Substitutions in a minibinder against a Hyphomicrobiales head-tail adaptor protein

The target was the head-tail adaptor protein from Hyphomicrobiales.

Target sequence: MAKRSGAGSLNSVVVFRKRVDVEDEYGNPVGGGWQDQFETAARLAPRFGGSEGVTAARLEAKQPYNLTVRSELRTRGVETTWQVYDKRGGTNPAGEPRRTFNIKTITNPDERNAYLEMLVVEGEAS

Starting binder sequence: SERERLHRLYLYYNMKIMETDERIADLEAEGAEEPTAENRAQLRGARRRLRALLRAFRRVERRLAA

Co-folded model of the target and the binder:
């Protein structure tokens, strides 16, 4: 369990979740639901400055991040319609995750296909 | 339950693989600046550990997919 200083400083635990139809007690769809799919270790790093898109997001209190996860059976199934939350961010009193991220792009940054990199944005309405 | 244990192992191995990759990168950078026998030995050990972690992770992954 011990982590080396520096080696694990950017690692987080995130949960990927899919949008689901939520029904009331009469079976009517009410929308707006999420279903957790799996959790995994991730590197989550904020993106600052430079581009017009990043600048606009910060003016709207939206924060873009680079999210890196290992490419493996479960993470390869993630789509840009999914959402991610950081487990270390905790939950509010209603039990909802405090730090949620909408997925904008998913890329494979190298030829060996070892990792997936995702552009994600915190603070967007979902 | 067995699936709960597999999920904990899944997370554990995933974390350790990423940590070991980072340690390997650090050792490679150090060796590029100052190649020593100690650095090479540590790098070989870390690479051996990474291979073992990957094998263990793949076993867990297959069981979870079943």
């Amino acid at each position: 369990m011990a982590k080396r200083s520096g080696a694990g400083s950017l690692n987080s635990v995130v949960v990927f979740r899919k949008r689901v139809d939520v029904e009331d007690e009469y079976g009517n769809p009410v929308g707006g639901g999420w279903q957790d799919q799996f959790e995994t270790a991730a590197r989550l790093a904020p993106r600052f400055g430079g581009s017009e898109g990043v600048t606009a997001a910060r003016l709207e209190a939206k924060q873009p991040y680079n999210l890196t996860v290992r490419s493996e059976l479960r993470t390869r199934g993630v789509e840009t319609t999914w959402q991610v939350y950081d487990k270390r961010g905790g939950t509010n009193p209603a039990g909802e995750p405090r730090r949620t991220f909408n997925i904008k792009t998913i890329t494979n940054p190298d030829e060996r296909n070892a990792y997936l990199e995702m552009l994600v944005v915190e603070g967007e309405a979902s | 339950s067995e699936r709960e244990r597999l999920h904990r192992l899944y997370l554990y191995y995933n974390m350790k693989i990423m940590e070991t990759d980072e340690r390997i990168a650090d050792l490679e950078a150090e060796g590029a600046e100052e190649p020593t026998a100690e650095n090479r030995a540590q790098l070989r050990g870390a690479r051996r550990r990474l291979r073992a972690l990957l094998r263990a992770f793949r076993r867990v992954e297959r069981r979870l997919a079943a």

All structures and outcomes here were computed rather than measured, with each sequence change judged by its predicted effect on the interface.

The first mutant, P35D/E61R, was favored by the calculation. Glu61, on the binder's second helix, had hydrogen-bonded to the backbone of target Leu73 but lay near the like-charged Glu72. Arg61 formed a salt bridge with that glutamate instead. Loop position 35 had no lasting target contact before or after. The new charge pairing may have helped, though the substitutions were not tested apart. Both entered the working design.

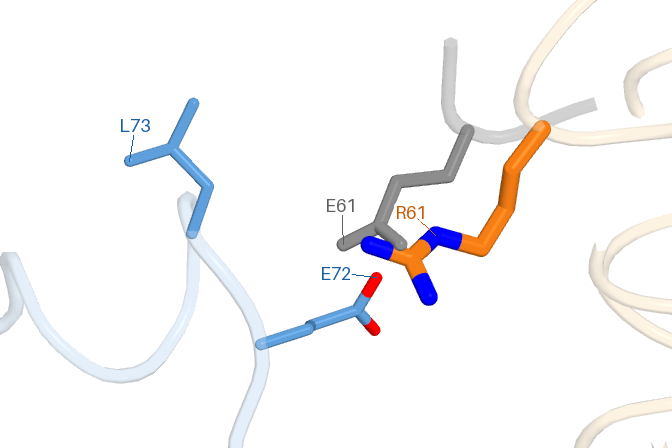
E61R beside target Glu72 and Leu73, with the old side chain in gray, the new one in orange and target residues in blue. The close-ups each come from a single predicted structure, whose polar contacts are dashed; only those that persist from model to model count as bonds in the text.

Y10Q/E19F was much less likely to bind, by the model, which could not place it confidently on the target. Tyr10, on the binder's first helix, had packed against and hydrogen-bonded to target Glu72 and Arg74, while binder Glu19 only grazed target Asn11. Glutamine can form hydrogen bonds but lacks a broad ring, so lost packing was a plausible cause.

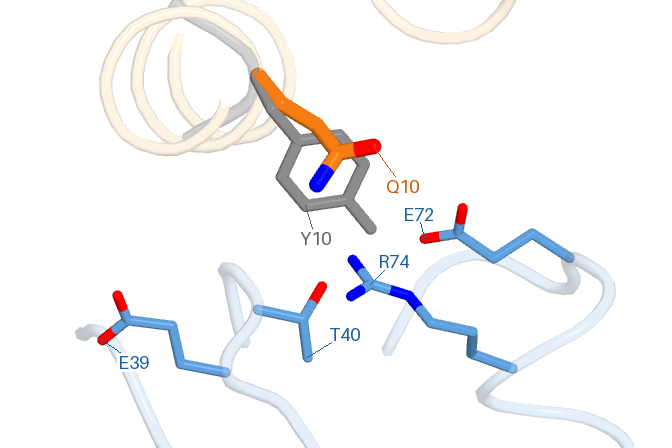
Y10Q laid onto the earlier design's pose, near target Glu39, Thr40, Glu72 and Arg74.

The calculation strongly disfavored Y10F/E19P and gave it no reliable placement. Phenylalanine kept the ring of binder Tyr10 but lacked the hydroxyl for hydrogen bonding to the target. Proline at 19, however, could have disrupted the binder's first helix, so the loss could not be assigned to the hydroxyl alone.

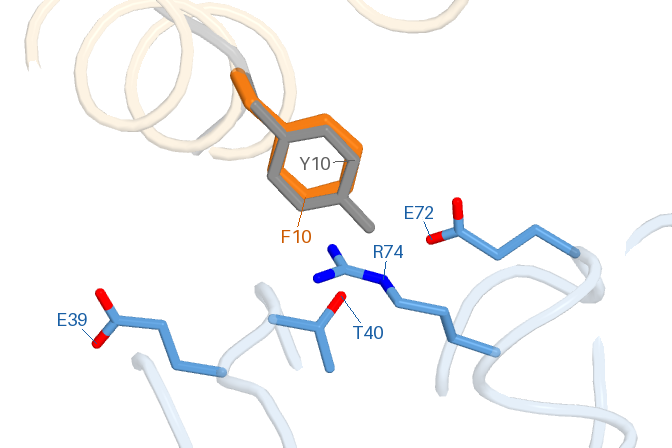
Y10F overlaid on the earlier design's pose, with target Glu39, Thr40, Glu72 and Arg74.

With Y10N/I17M, binding became less likely in the model. The binder's short Asn10 only brushed target Arg74, giving up the tyrosine's packing and hydrogen bonds. Met17 rested against target Arg70 as isoleucine had, which made position 10 the likelier source of the decline.

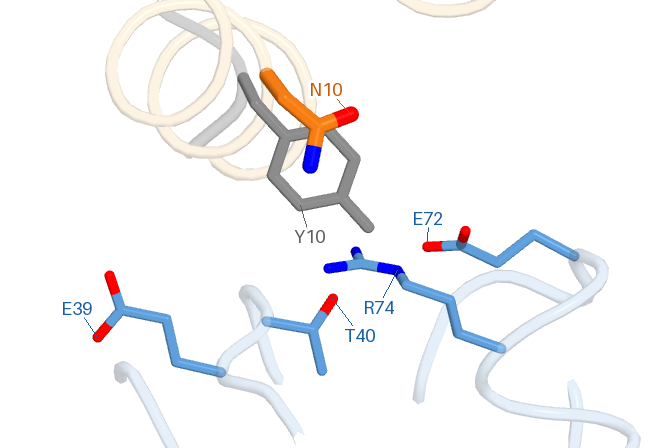
Y10N alongside target Glu39, Thr40, Glu72 and Arg74.

M15F/A25E, both on the binder's first helix, was strongly favored by the calculation. Met15 had packed against target Asn11, Ser12 and Ala41, and Phe15 kept those contacts while extending to Val13. A flat, rigid ring probably suited this patch of small side chains. Ala25 had touched target Met1, whereas Glu25 formed a salt bridge with target Arg4. Binder Tyr10 also gained packing and a hydrogen bond with target Thr40. Either substitution could have contributed, and both joined the working design.

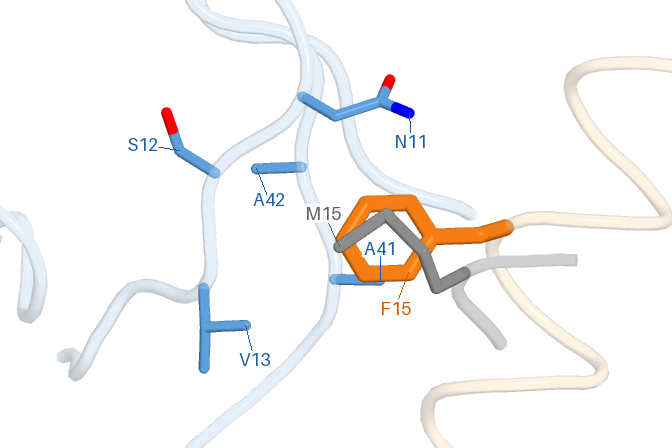
M15F with target Asn11, Ser12, Val13, Ala41 and Ala42.

F15A/R61E proved far less likely to bind, by the model. In place of the binder's ring, Ala15 scarcely reached target Ala41 and left the rest of the patch uncovered. Binder Arg61 had by now only a faint contact with target Glu72, and Glu61 put a like charge near it. Binder Tyr10 also lost touch with target Thr40. The missing ring was an obvious suspect, though not an isolated one.

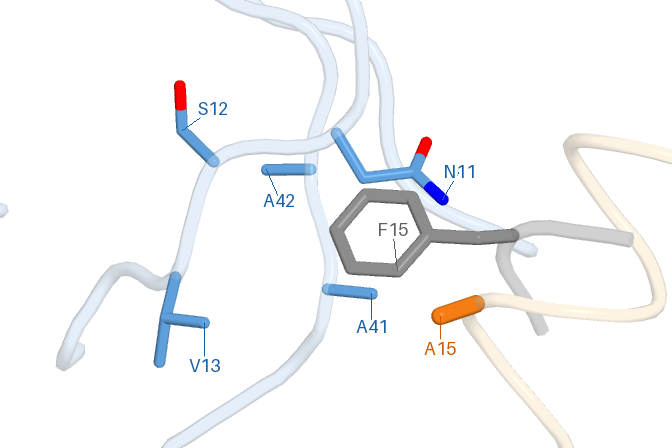
F15A near target Asn11, Ser12, Val13, Ala41 and Ala42.

E19S/R61E was heavily disfavored. Binder Ser19 gave up only a marginal contact with target Asn11. Glu61 sat near target Glu72, but it also packed against Leu73 and hydrogen-bonded to its backbone. Elsewhere, binder Tyr10 lost its hydrogen bond to target Arg74, while binder Asn14 traded packing on target Ala41 for a hydrogen bond to Arg70. These mixed changes did not readily explain so large a drop.

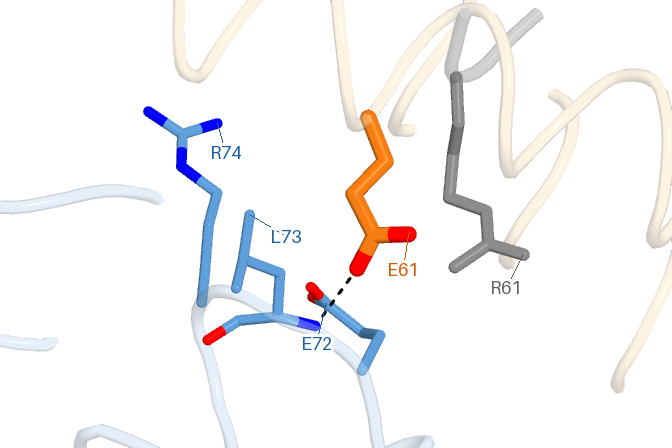
R61E next to target Glu72, Leu73 and Arg74.

By the model, Y10A/F15A was much less likely to bind, and its position on the target was uncertain. It removed the binder's tyrosine from target Thr40, Glu72 and Arg74, and its phenylalanine from Asn11, Ser12, Val13 and Ala41. Methyl groups presumably could not replace so much contact surface.

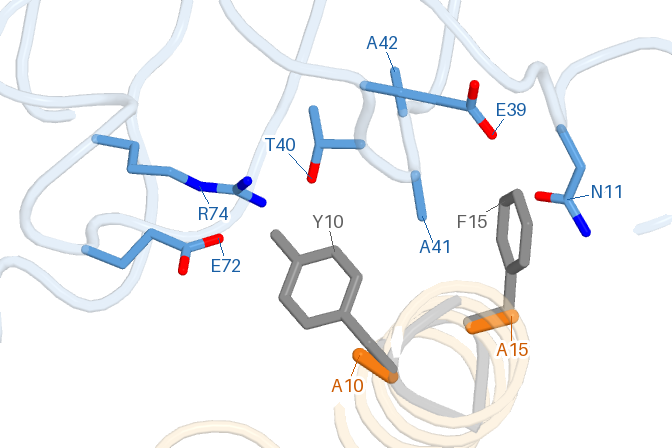
Y10A/F15A laid onto the earlier design's pose, with target Asn11, Glu39, Thr40, Ala41, Ala42, Glu72 and Arg74.

The calculation disfavored D26T/L54M. Asp26, on the binder's first helix, had formed a salt bridge with target Arg4, and neutral Thr26 made no lasting contact. On the second helix, Met54 skimmed target Arg70 just as leucine had. The lost charge pair was the more apparent cost.

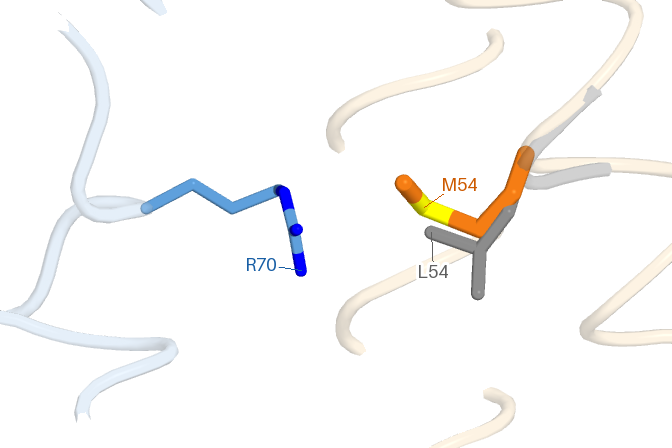
L54M near target Arg70.

H7E/R61E came out more likely to bind, by the model. His7, early in the binder's first helix, had packed against and hydrogen-bonded to target Glu39, whereas Glu7 formed a salt bridge with target Arg74. Glu61 regained its packing and backbone hydrogen bond with target Leu73, despite the nearby Glu72. Binder Tyr10 lost its hydrogen bonds to target Thr40 and Arg74 but packed against the latter, and binder Asn14 hydrogen-bonded to target Arg70. Since R61E had appeared in disfavored mutants, the Glu7 salt bridge was a plausible source of the gain, though it was never tested alone. Both substitutions entered the working design, restoring the original residue at 61.

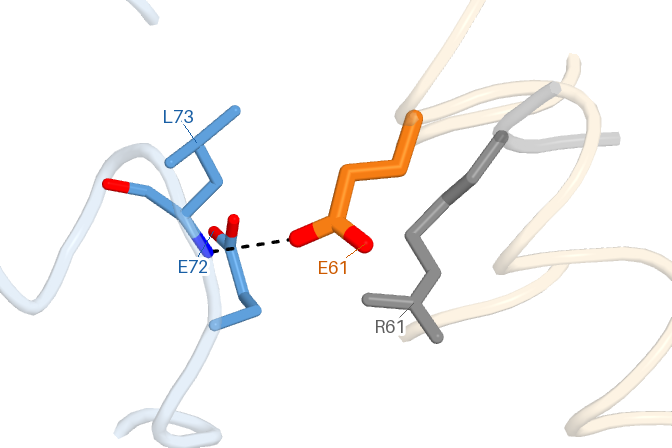
R61E beside target Glu72 and Leu73.

F15A/L64M was disfavored by the calculation. Binder Phe15 had covered target Ser12, Val13 and Ala41, while alanine made only glancing contact with Asn11 and Ala41. Near the end of the second helix, Met64 stayed as marginal to target Arg74 as leucine had been. That pointed again to the lost ring.

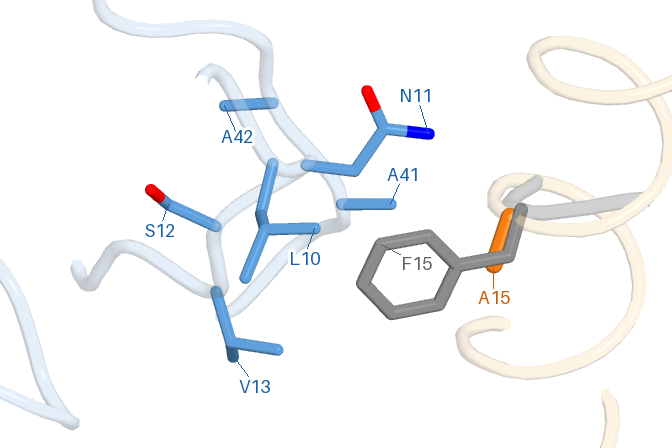
F15A with target Leu10, Asn11, Ser12, Val13, Ala41 and Ala42.

R23A/R49K left the predicted likelihood of binding essentially unchanged. Neither binder position had a persistent target contact before or after, which probably explained the indifference. The working design was kept.

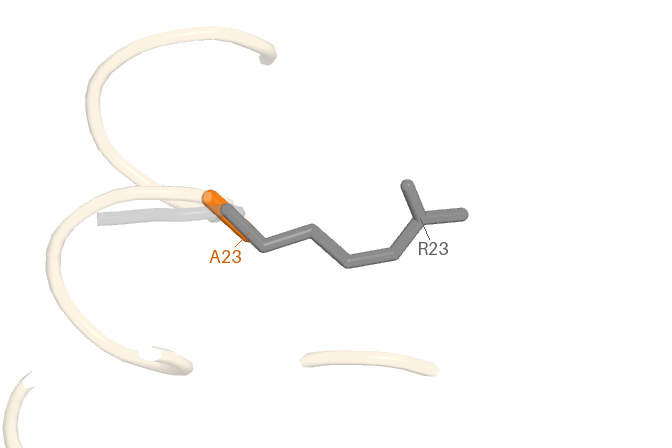
R23A, with no target residue close enough to be drawn.

The calculation was about neutral on E19S/A32E, which was not carried forward. Both positions on the binder's first helix lacked stable target contacts with either side chain. Serine at 19 thus appeared tolerable in this background, although it had earlier been part of a heavily disfavored pair.

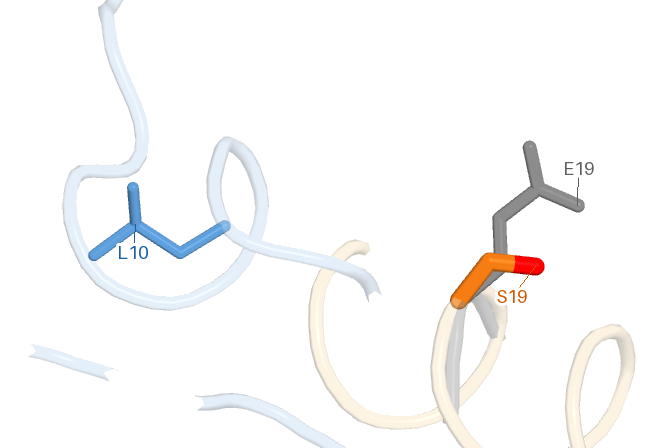
E19S near target Leu10.

L11D/F15L was far less likely to bind, by the model, and the binder shifted on the target. Its Leu11 had packed against target Val13, Thr40 and Ala41. Asp11 instead formed a salt bridge with target Arg74, while binder Glu7 lost its own. Leu15 hardly touched target Ala41, where phenylalanine had also covered Ser12 and Val13. The new charge pairs, including binder Asp26 with target Arg4, apparently could not compensate for the lost nonpolar packing.

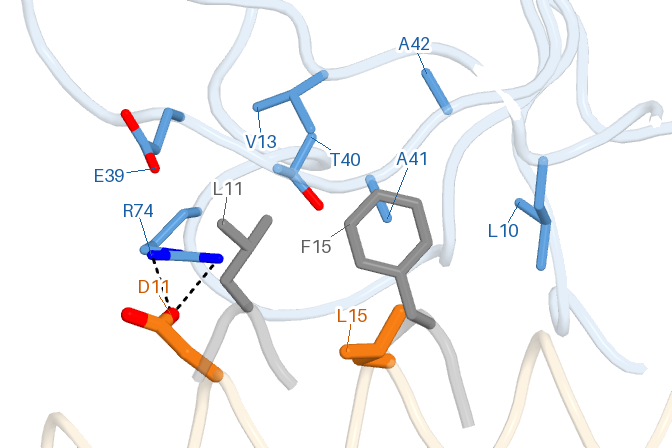
L11D/F15L with target Leu10, Val13, Glu39, Thr40, Ala41, Ala42 and Arg74.

N14M/E61P was strongly disfavored. Asn14, on the binder's first helix, had hydrogen-bonded to target Thr40 and Arg70, and methionine offered only packing against Arg70 and Glu72. Binder Pro61 still touched target Leu73 and removed the like charge near Glu72, but it lost the backbone hydrogen bond and may have strained the second helix. Either change could have been costly.

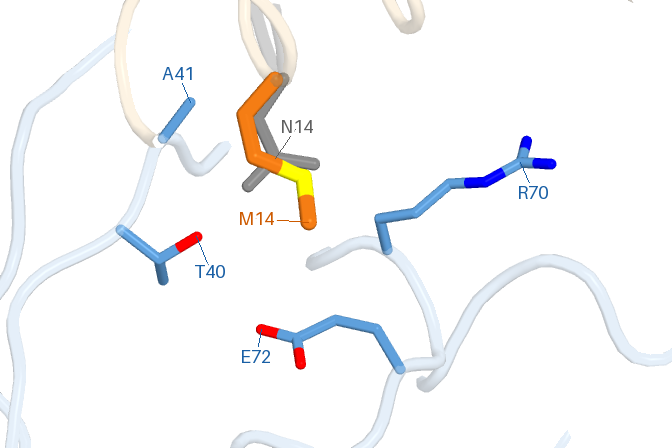
N14M among target Thr40, Ala41, Arg70 and Glu72.

The model rated L11Q/L64R much less likely to bind and found no dependable docking arrangement. Glutamine put a polar amide where binder Leu11 had packed against target Val13, Thr40 and Ala41. Arginine put a positive charge where binder Leu64 had grazed target Arg74. Poorer packing, repulsion or both might have been responsible.

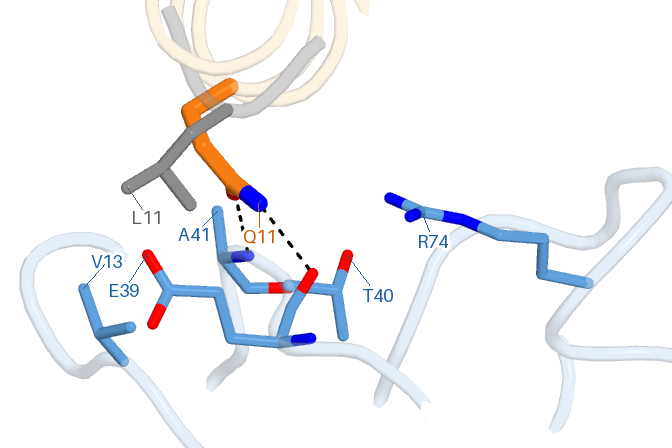
L11Q near target Val13, Glu39, Thr40, Ala41 and Arg74.

The best design overall was the one reached with H7E/R61E, which differed from the start by H7E/M15F/A25E/P35D. It had a confidently predicted interface and was much more likely to bind than the starting design, by the model.

Final binder sequence: SERERLERLYLYYNFKIMETDERIEDLEAEGAEEDTAENRAQLRGARRRLRALLRAFRRVERRLAA

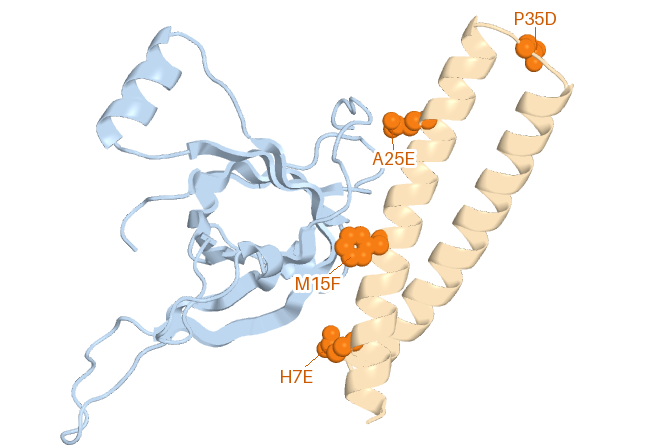
The whole final complex, with the target in pale blue, the binder in pale orange and side chains that differ from the start as orange spheres.

The predictions favored a binder whose first helix covered the target's strand residues Ser12, Val13, Thr40 and Ala41 with nonpolar side chains, leucine at 11 and phenylalanine at 15. They also favored tyrosine at 10, combining packing and hydrogen bonding around target Thr40, Glu72 and Arg74, and a small polar residue such as asparagine at 14 for Thr40 and Arg70. Binder Ile17 and Met18 extended the packing toward target Arg70 and Tyr115, where binder Asp21 added a hydrogen bond, although the need for these was little tested.

Around that core, the favored designs set acidic residues against the target's arginines: Glu7 for Arg74, Glu22 for Arg43, and Glu25 and possibly Asp26 for Arg4. On the binder's second helix, Phe57 and Glu61 met target Glu72 and Leu73, with no consistent charge preference at 61. Binder positions 23, 32 and 49 appeared tolerant. Because substitutions came in pairs, each preference remained an inference, but the predictions argued for avoiding loss of the tyrosine at 10, polar residues at 11, smaller side chains at 15 and prolines within the helices.